The target is a polymerase nucleotidyl transferase domain-containing protein from Alphaproteobacteria.

Target sequence: MYRTLARRKADAAESRQAAVVALSARLHAFARERGGRFLLYGSAARGTMRHDSDVDLLLDFPPEVEADAWRFAEDLCTASGIESDILPLAWCTPAFAERILPQAMVLG

Starting nanobody, numbered sequentially along the chain: QLQLVESGGGLVQAGGSMRLSCAASGSVSGYYDGWHRQAPGKQRELVAAISSRGTDYDDSVKGRFTISRDNTKNTVYLQMNSLKVEDTAVYYCARLDRALYYPTYWGQGTQVTVSS

In silico complex, binder last:
């Protein structure tokens, strides 16, 4: 059966959103184990991902865990074929953090 | 090992100017370089950042502060103009280092005190 471009994009978006649900469980477990949190925001957190959407994450971890958390999240997204946009919370301006934190899904 | 050393802080009257310097020892290619500040009893907050994509400033300092980088000296600067008493804080330079898989490195801090 031939699928239109629109249907192929819709199928990819559904798959991407399902992958993010699985990623969230893994991120949550890491954060609980290592003593920190990931903050998921953007379309992934809202459940409105498109076929080409990135996973937007903030890191809030002790300095000695930060690199491991970044690597874990980046590798996990790469293994799922999803681009990640990762930034430590310390590198957000206060104004940006005030906008994001109330809307973020806290994992950990 | 990367080390960041701030200098240039001190006492200045409101309305004045001051330039902070952050010398990085160790040859690394930073993803972000920036300045944070911490006033007594408050959390450390990002003031200004510079990367290959440009500069970013907190709303409280836009138009008054300018971040710049001299790659030949591996040094980051913060030019602070039209200083206000509320700018009083310990200023820390920081680097998010791509070569070390993005850990944030922090300097020891330099005190800036703005008197009325």
């Amino acid at each position: 059966m031939y699928r239109t471009l629109a249907r192929r994009k819709a199928d990819a978006a559904e798959s991407r959103q399902a992958a993010v649900v699985a990623l969230s469980a893994r991120l949550h477990a890491f954060a609980r184990e290592r003593g920190g949190r990931f903050l998921l925001y953007g379309s992934a957190a809202r459940g409105t991902m498109r076929h080409d959407s990135d996973v937007d994450l903030l890191l809030d971890f002790p300095p000695e865990v930060e690199a491991d958390a970044w690597r874990f999240a980046e590798d996990l997204c790469t293994a799922s074929g999803i681009e990640s946009d990762i930034l430590p919370l310390a590198w957000c301006t206060p104004a940006f953090a005030e906008r994001i934190l109330p809307q973020a899904m806290v994992l950990g | 090992q990367l080390q960041l050393v701030e200098s240039g802080g001190g006492l200045v009257q409101a309305g004045g100017s001051m330039r902070l310097s952050c010398a990085a020892s160790g040859s690394v290619s930073g993803y972000y370089d920036g300045w944070h500040r911490q006033a007594p009893g408050k959390q450390r907050e990002l003031v200004a950042a510079i990367s290959s994509r440009g500069t970013d400033y907190d709303d409280s300092v836009k138009g008054r502060f300018t971040i710049s980088r001299d790659n030949t000296k591996n040094t980051v600067y913060l030019q602070m103009n039209s200083l206000k008493v509320e700018d009083t804080a310990v200023y820390y330079c920081a680097r998010l280092d791509r070569a070390l898989y993005y850990p944030t490195y922090w300097g020891q801090g330099t005190q800036v005190t703005v008197s009325s």

All structures and binding effects here are model predictions, and experiments might show something different.

## Variant 1

Relative to the starting design, our first reference, G34->L, A49->Q and D58->M make the nanobody a far poorer predicted binder. In the reference, G34 in CDR1 grazes target W91, while in CDR2, A49 rests on that same ring and D58 on target P94. The variant cannot be placed reliably. Crowding around W91 is plausible, though the three effects cannot be separated.

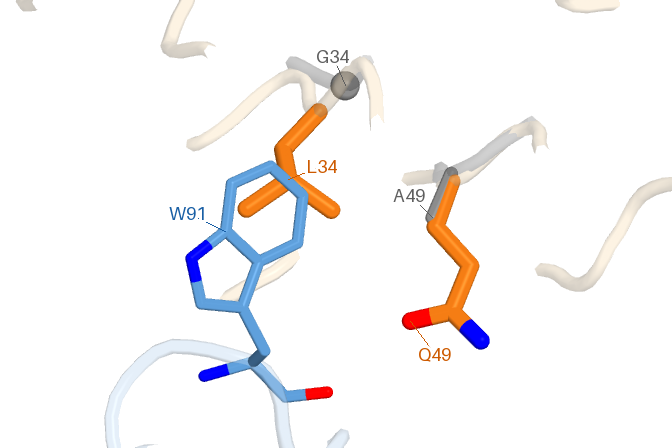
A49->Q and G34->L overlaid on the reference pose near target W91, with old side chains gray, new ones orange and target residues blue. Each close-up shows one of several predicted models, with close polar atoms joined by dashes; the discussion ignores those that don't recur across predictions.

## Variant 2

For predicted binding, T104->W is harmful. The CDR3 threonine both lies against target W91 and hydrogen-bonds to it. With tryptophan there is no convincing pose, perhaps because the bulky indole fits poorly here.

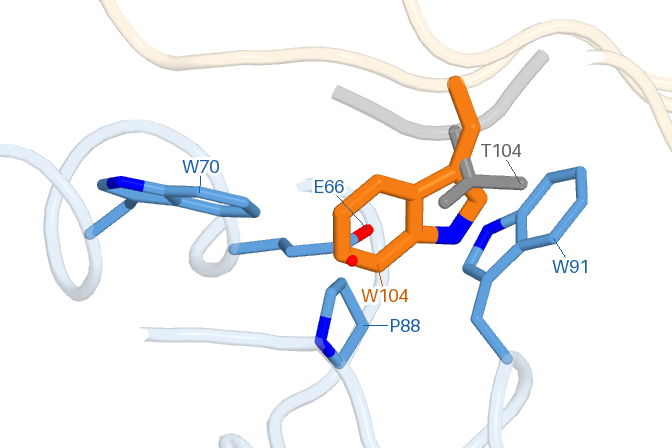
T104->W overlaid on the reference pose, with target E66, W70, P88 and W91.

## Variant 3

Modelling G34->W suggests much poorer binding. Glycine lies at the edge of target W91, and its replacement leaves no well-defined complex. There is probably too little room here for a large side chain.

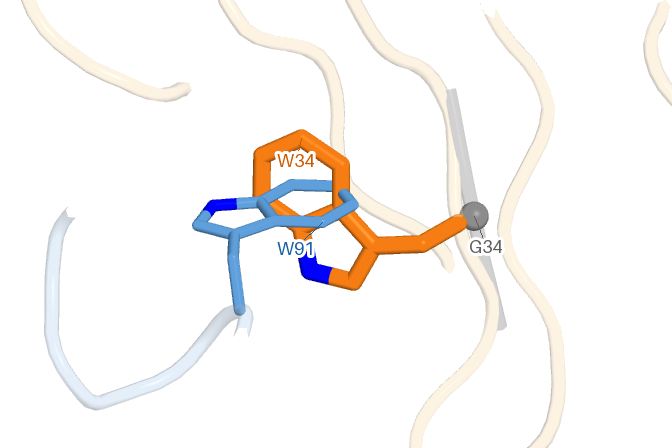
G34->W overlaid on the reference pose beside target W91.

## Variant 4

Compared with the reference, D56->R, R95->N and Y101->F give a much weaker predicted binder. D56 in CDR2 and R95 in CDR3 only brush target T93 and W91, respectively, whereas Y101 in CDR3 leans on target R71 and hydrogen-bonds to E74. No reliable pose remains; the missing hydroxyl or either charge change could be responsible.

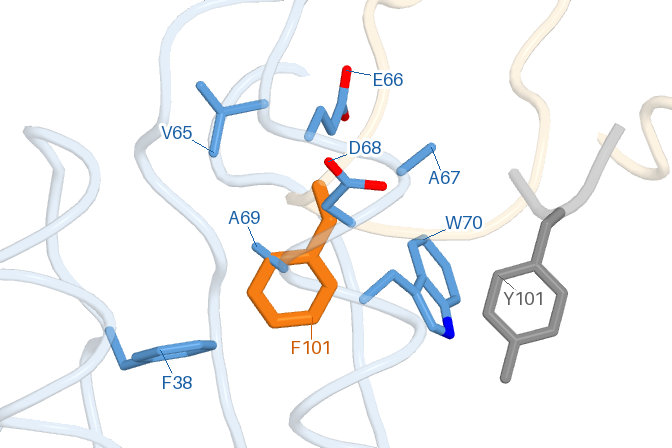
Y101->F overlaid on the reference pose, near target residues including E66, A67 and W70.

## Variant 5

For binding, D33->M is predicted to be beneficial, and it is carried into the reference. This CDR1 position only skims target W91 before and after. The changes are elsewhere: R98 in CDR3 gains a salt bridge to target D85 and a hydrogen bond to the I86 backbone, while binder A49 and W106 lose their packing against target W91 and A90. The benefit looks indirect, possibly through how the loops settle.

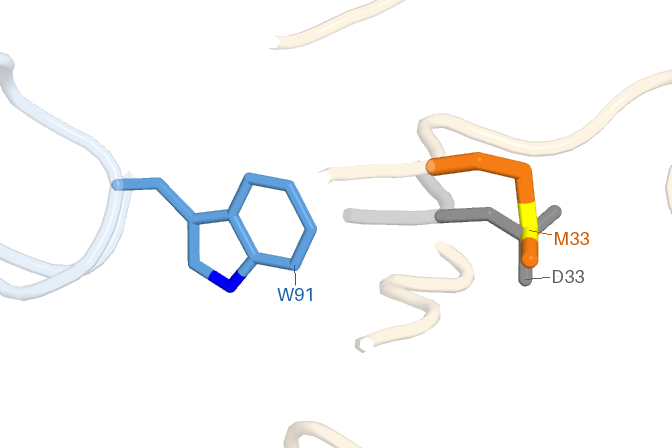
D33->M beside target W91.

## Variant 6

The calculation for M33->W points to far poorer binding. Methionine has little contact with target W91 to lose, yet the variant has no dependable pose. I suspect that the rigid indole disturbs packing within the nanobody.

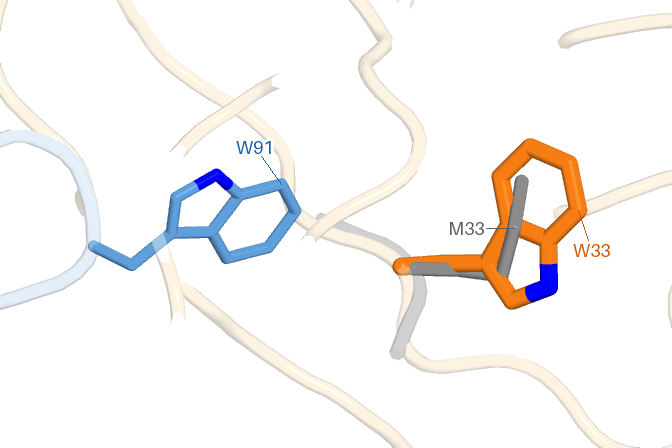
M33->W overlaid on the reference pose near target W91.

## Variant 7

Against the reference, D58->E, R95->Q and Y102->E make a far poorer binder in the model. D58 now lies against target T93 and P94 and hydrogen-bonds to the A95 backbone; R95 and Y102 in CDR3 just reach target W91 and W70. The variant's placement is uncertain. Glutamate may be too long for that backbone bond, but the CDR3 charge changes could matter as much.

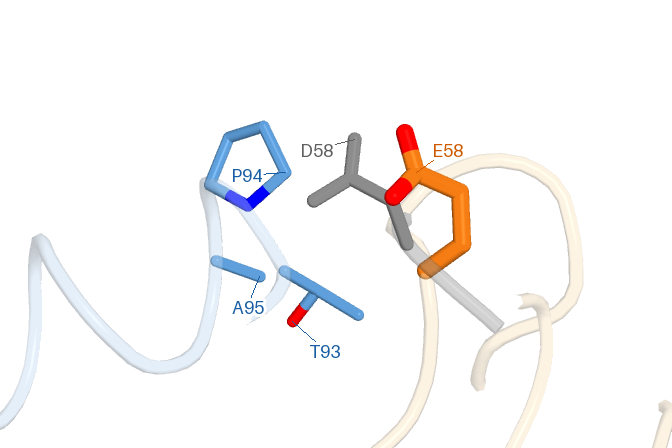
D58->E with target T93, P94 and A95.

## Variant 8

For modelled binding, Y32->I, L96->D and P103->T are very damaging. In the reference, Y32 in CDR1 covers target L87 and W91. In CDR3, L96 nestles among target W70, P88 and W91, and P103 grazes target E66. No clear pose survives. A carboxylate among those nonpolar rings is the likeliest cause, although it is not tested alone.

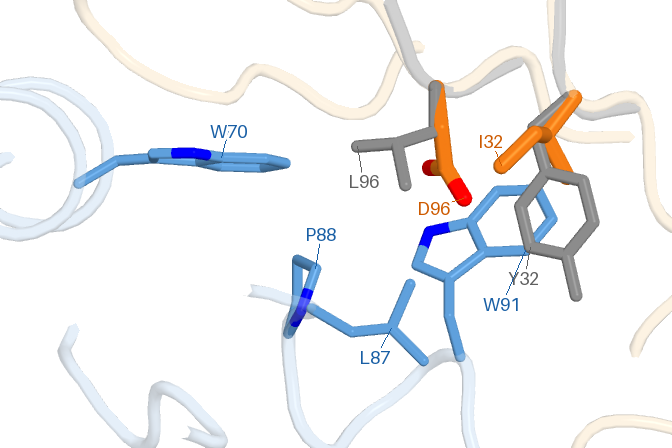
Y32->I and L96->D overlaid on the reference pose, with target W70, L87, P88 and W91.

## Variant 9

Modelling T104->F suggests essentially unchanged binding, so threonine stays. Phenylalanine gives up the hydrogen bond to target W91 but keeps the packing and extends it to P88 and A90. The added nonpolar contact may repay the lost bond, with a ring that fits where the larger tryptophan apparently does not.

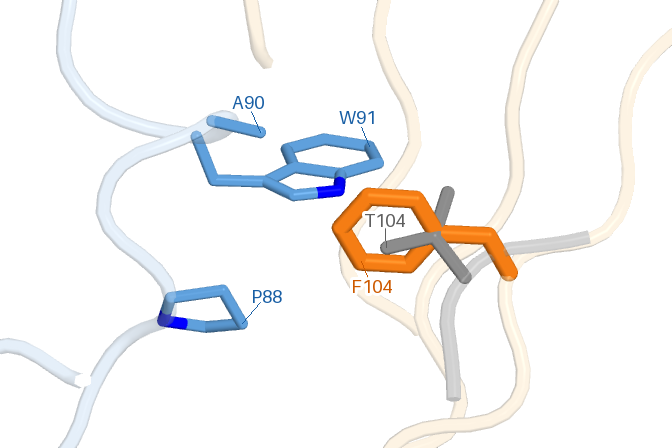
T104->F with target P88, A90 and W91.

## Variant 10

Relative to the reference, M33->L, A49->V and D58->S yield a much poorer predicted binder. M33 and A49 sit at the fringe of target W91, and D58 holds the target's T93 to A95 stretch. The model cannot settle on a pose. Branched side chains may fit badly, or serine may fall short of the A95 backbone.

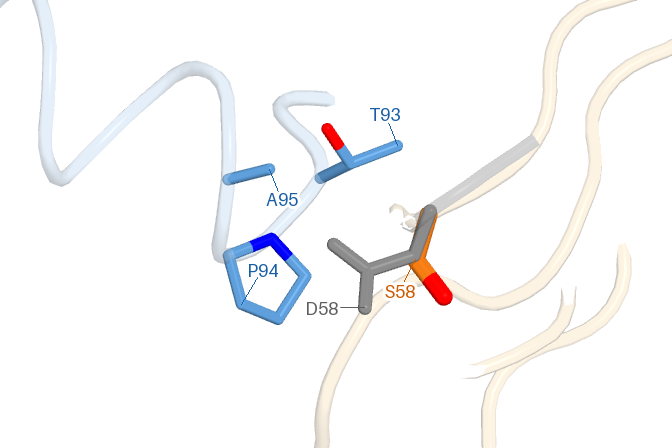
D58->S overlaid on the reference pose, with target T93, P94 and A95.

## Variant 11

For computed binding, D58->A is detrimental. Alanine loses the packing against target T93 and the hydrogen bond to the A95 backbone, keeping only a glancing contact with P94. Binder D59 also loses its contact with A95. Target P94 and A95 begin a helix, where an exposed backbone amide would be a natural partner for aspartate.

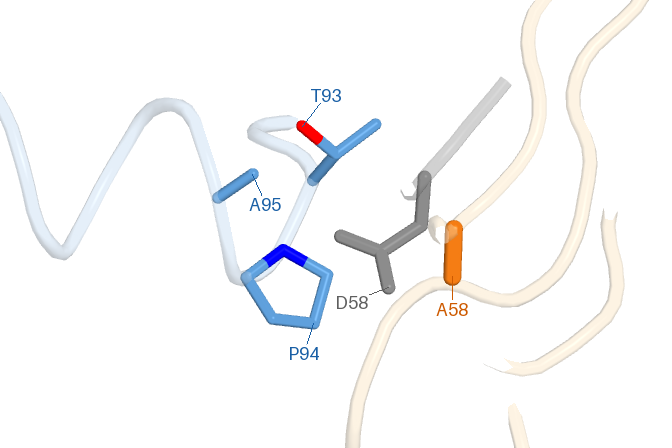
D58->A with target T93, P94 and A95.

## Variant 12

The prediction for M33->F, R95->D and Y101->G is much weaker binding. Glycine removes the ring that lies against target W70 and E74, while the other substitutions add bulk and reverse a charge at the margin of target W91. Without a trustworthy pose, the blame cannot be divided.

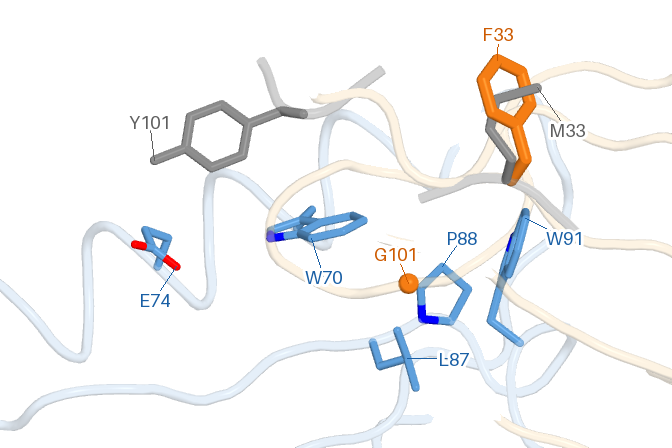
Y101->G and M33->F overlaid on the reference pose, with target W70, E74, L87, P88 and W91.

## Variant 13

Next to the reference, Y57->F, L96->V and P103->A make a far weaker predicted binder. Y57 in CDR2 and P103 only brush target T93 and E66, whereas L96 engages target W70, P88 and W91. The new pose is uncertain. Valine may be too short to fill leucine's place, and losing proline may loosen CDR3.

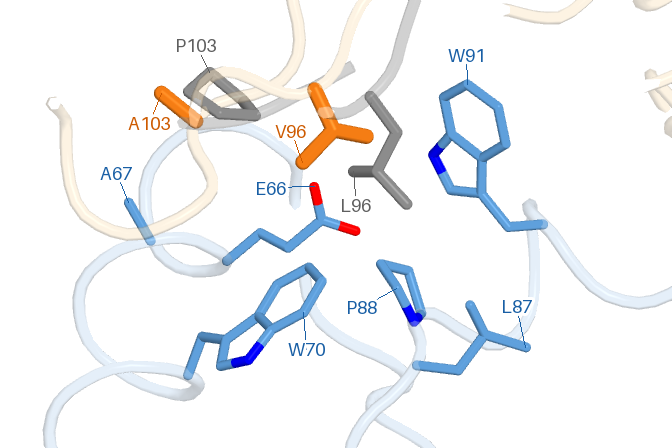
L96->V and P103->A with target E66, A67, W70, L87, P88 and W91.

## Variant 14

For predicted binding, Y101->H is helpful, and it joins the reference. Histidine keeps the packing against target W70 and E74 and adds a hydrogen bond to E74, which tyrosine makes in the starting design but no longer with M33 present. A ring NH well placed for the carboxylate probably explains the gain.

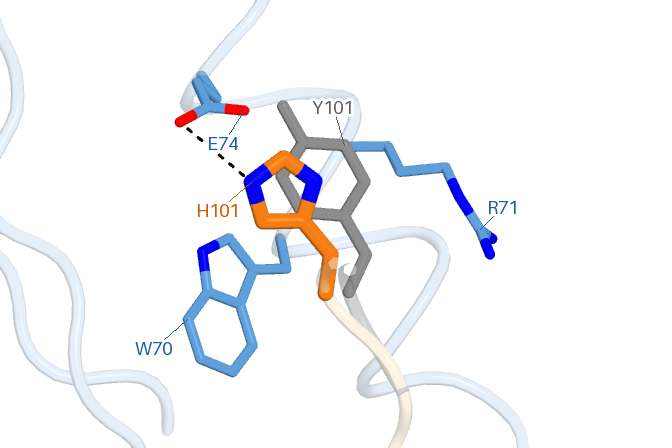
Y101->H with target W70, R71 and E74.

## Variant 15

Modelling D97->I indicates far poorer binding. This CDR3 aspartate has no persistent contact with the target, yet the variant cannot be positioned with confidence. The contacts do not explain this; aspartate may help shape the loop.

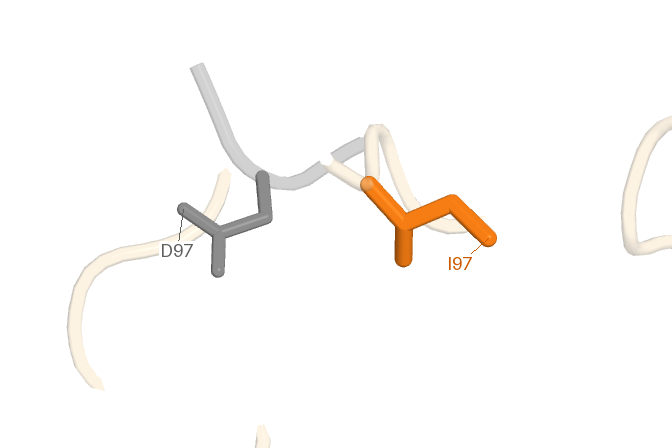
D97->I overlaid on the reference pose, with no target residue near enough to draw.

## Variant 16

Compared with the reference, M33->S gives a much poorer computed binder. Serine skims target W91 as methionine does, but binder R98 loses its salt bridge to target D85, and binder D58 and D59 lose their hold on target A95. New contacts, from binder A49 to target W91 and binder T104 to target E66, evidently do not compensate. Position 33 again seems to act indirectly, needing some bulk but less than tryptophan.

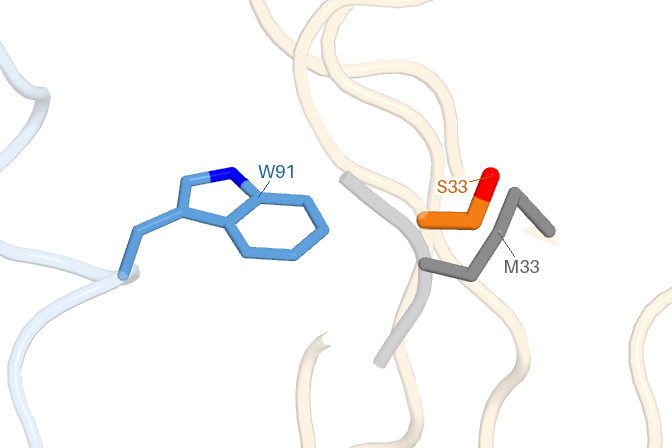
M33->S beside target W91.

## Variant 17

For binding, H101->Y, Y102->G and P103->E together are predicted to be beneficial, and all three enter the reference. Tyrosine trades histidine's contacts with target E74 for packing along A67, W70 and R71. G102 lightly touches target E66, W70 and P88 where Y102 had no lasting contact, and E103 gives up proline's faint contacts.

Meanwhile binder L96 loses target W70, and binder R98 loses target L87 and the D85 salt bridge. Glycine may let CDR3 sit better against the helix, but no single substitution can take the credit.

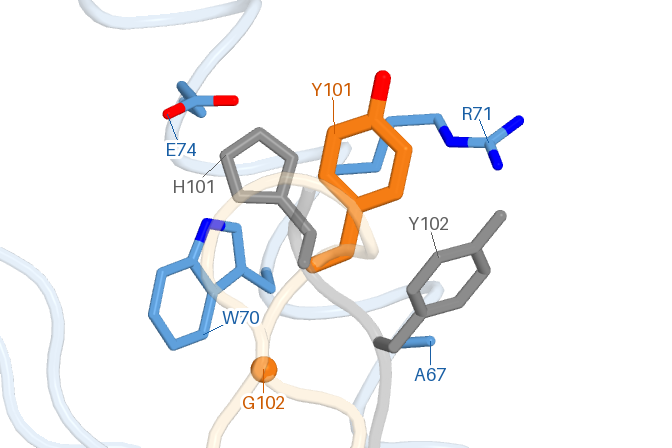
H101->Y and Y102->G with target A67, W70, R71 and E74.

## Variant 18

The calculation for Y101->W suggests about the same binding, so tyrosine stays. Tryptophan covers the same target residues, A67, W70 and R71, and adds a hydrogen bond to E74. That bond brings no evident gain in this loop, perhaps because it only replaces bonds to water.

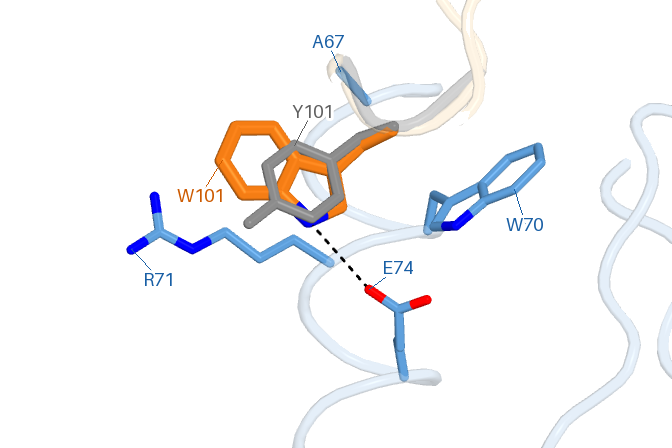
Y101->W with target A67, W70, R71 and E74.

## The resulting design

The best design is variant 17, which differs from the start by D33->M, Y102->G and P103->E. It is predicted to bind far better than the start, with a confidently modelled interface.

Final sequence: QLQLVESGGGLVQAGGSMRLSCAASGSVSGYYMGWHRQAPGKQRELVAAISSRGTDYDDSVKGRFTISRDNTKNTVYLQMNSLKVEDTAVYYCARLDRALYGETYWGQGTQVTVSS

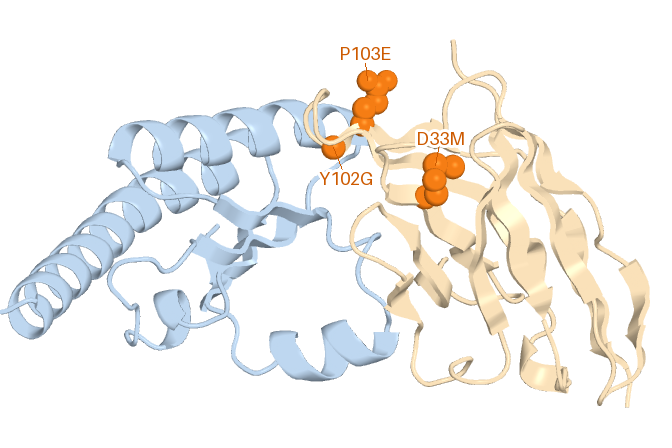
The final complex, with the target pale blue, the binder pale orange and side chains that differ from the start as orange spheres.

## What this target wants

The predictions favor a binder that encloses target W91, here with Y32, H36, L46, A94, L96 and T104. Framework residues take part: H36 also hydrogen-bonds to the target A90 backbone, and L46 extends over target C92 and T93. Position 104 accepts threonine or phenylalanine. An aromatic at 32 and leucine at 96 look worth keeping, though both are changed only in combinations.

On one flank, the models favor aspartate at binder position 58, bonded to the target A95 backbone, with binder E45 and D59 against target P94 and A95. On the other, they favor an aromatic ring with a hydrogen-bond donor at 101, lying on the helix that carries target W70, while binder R98 meets W70 and the I86 backbone. Methionine at 33 and the combination of Y101, G102 and E103 appear to support this arrangement.

The predictions argue against tryptophan at binder positions 33, 34 and 104, serine at 33, alanine at 58 and isoleucine at 97. Enlarging A49 or replacing R95 also looks risky, on the weaker evidence of combined substitutions. Several of the largest predicted losses come at residues that scarcely reach the target, so a lack of contact does not make a position free to change.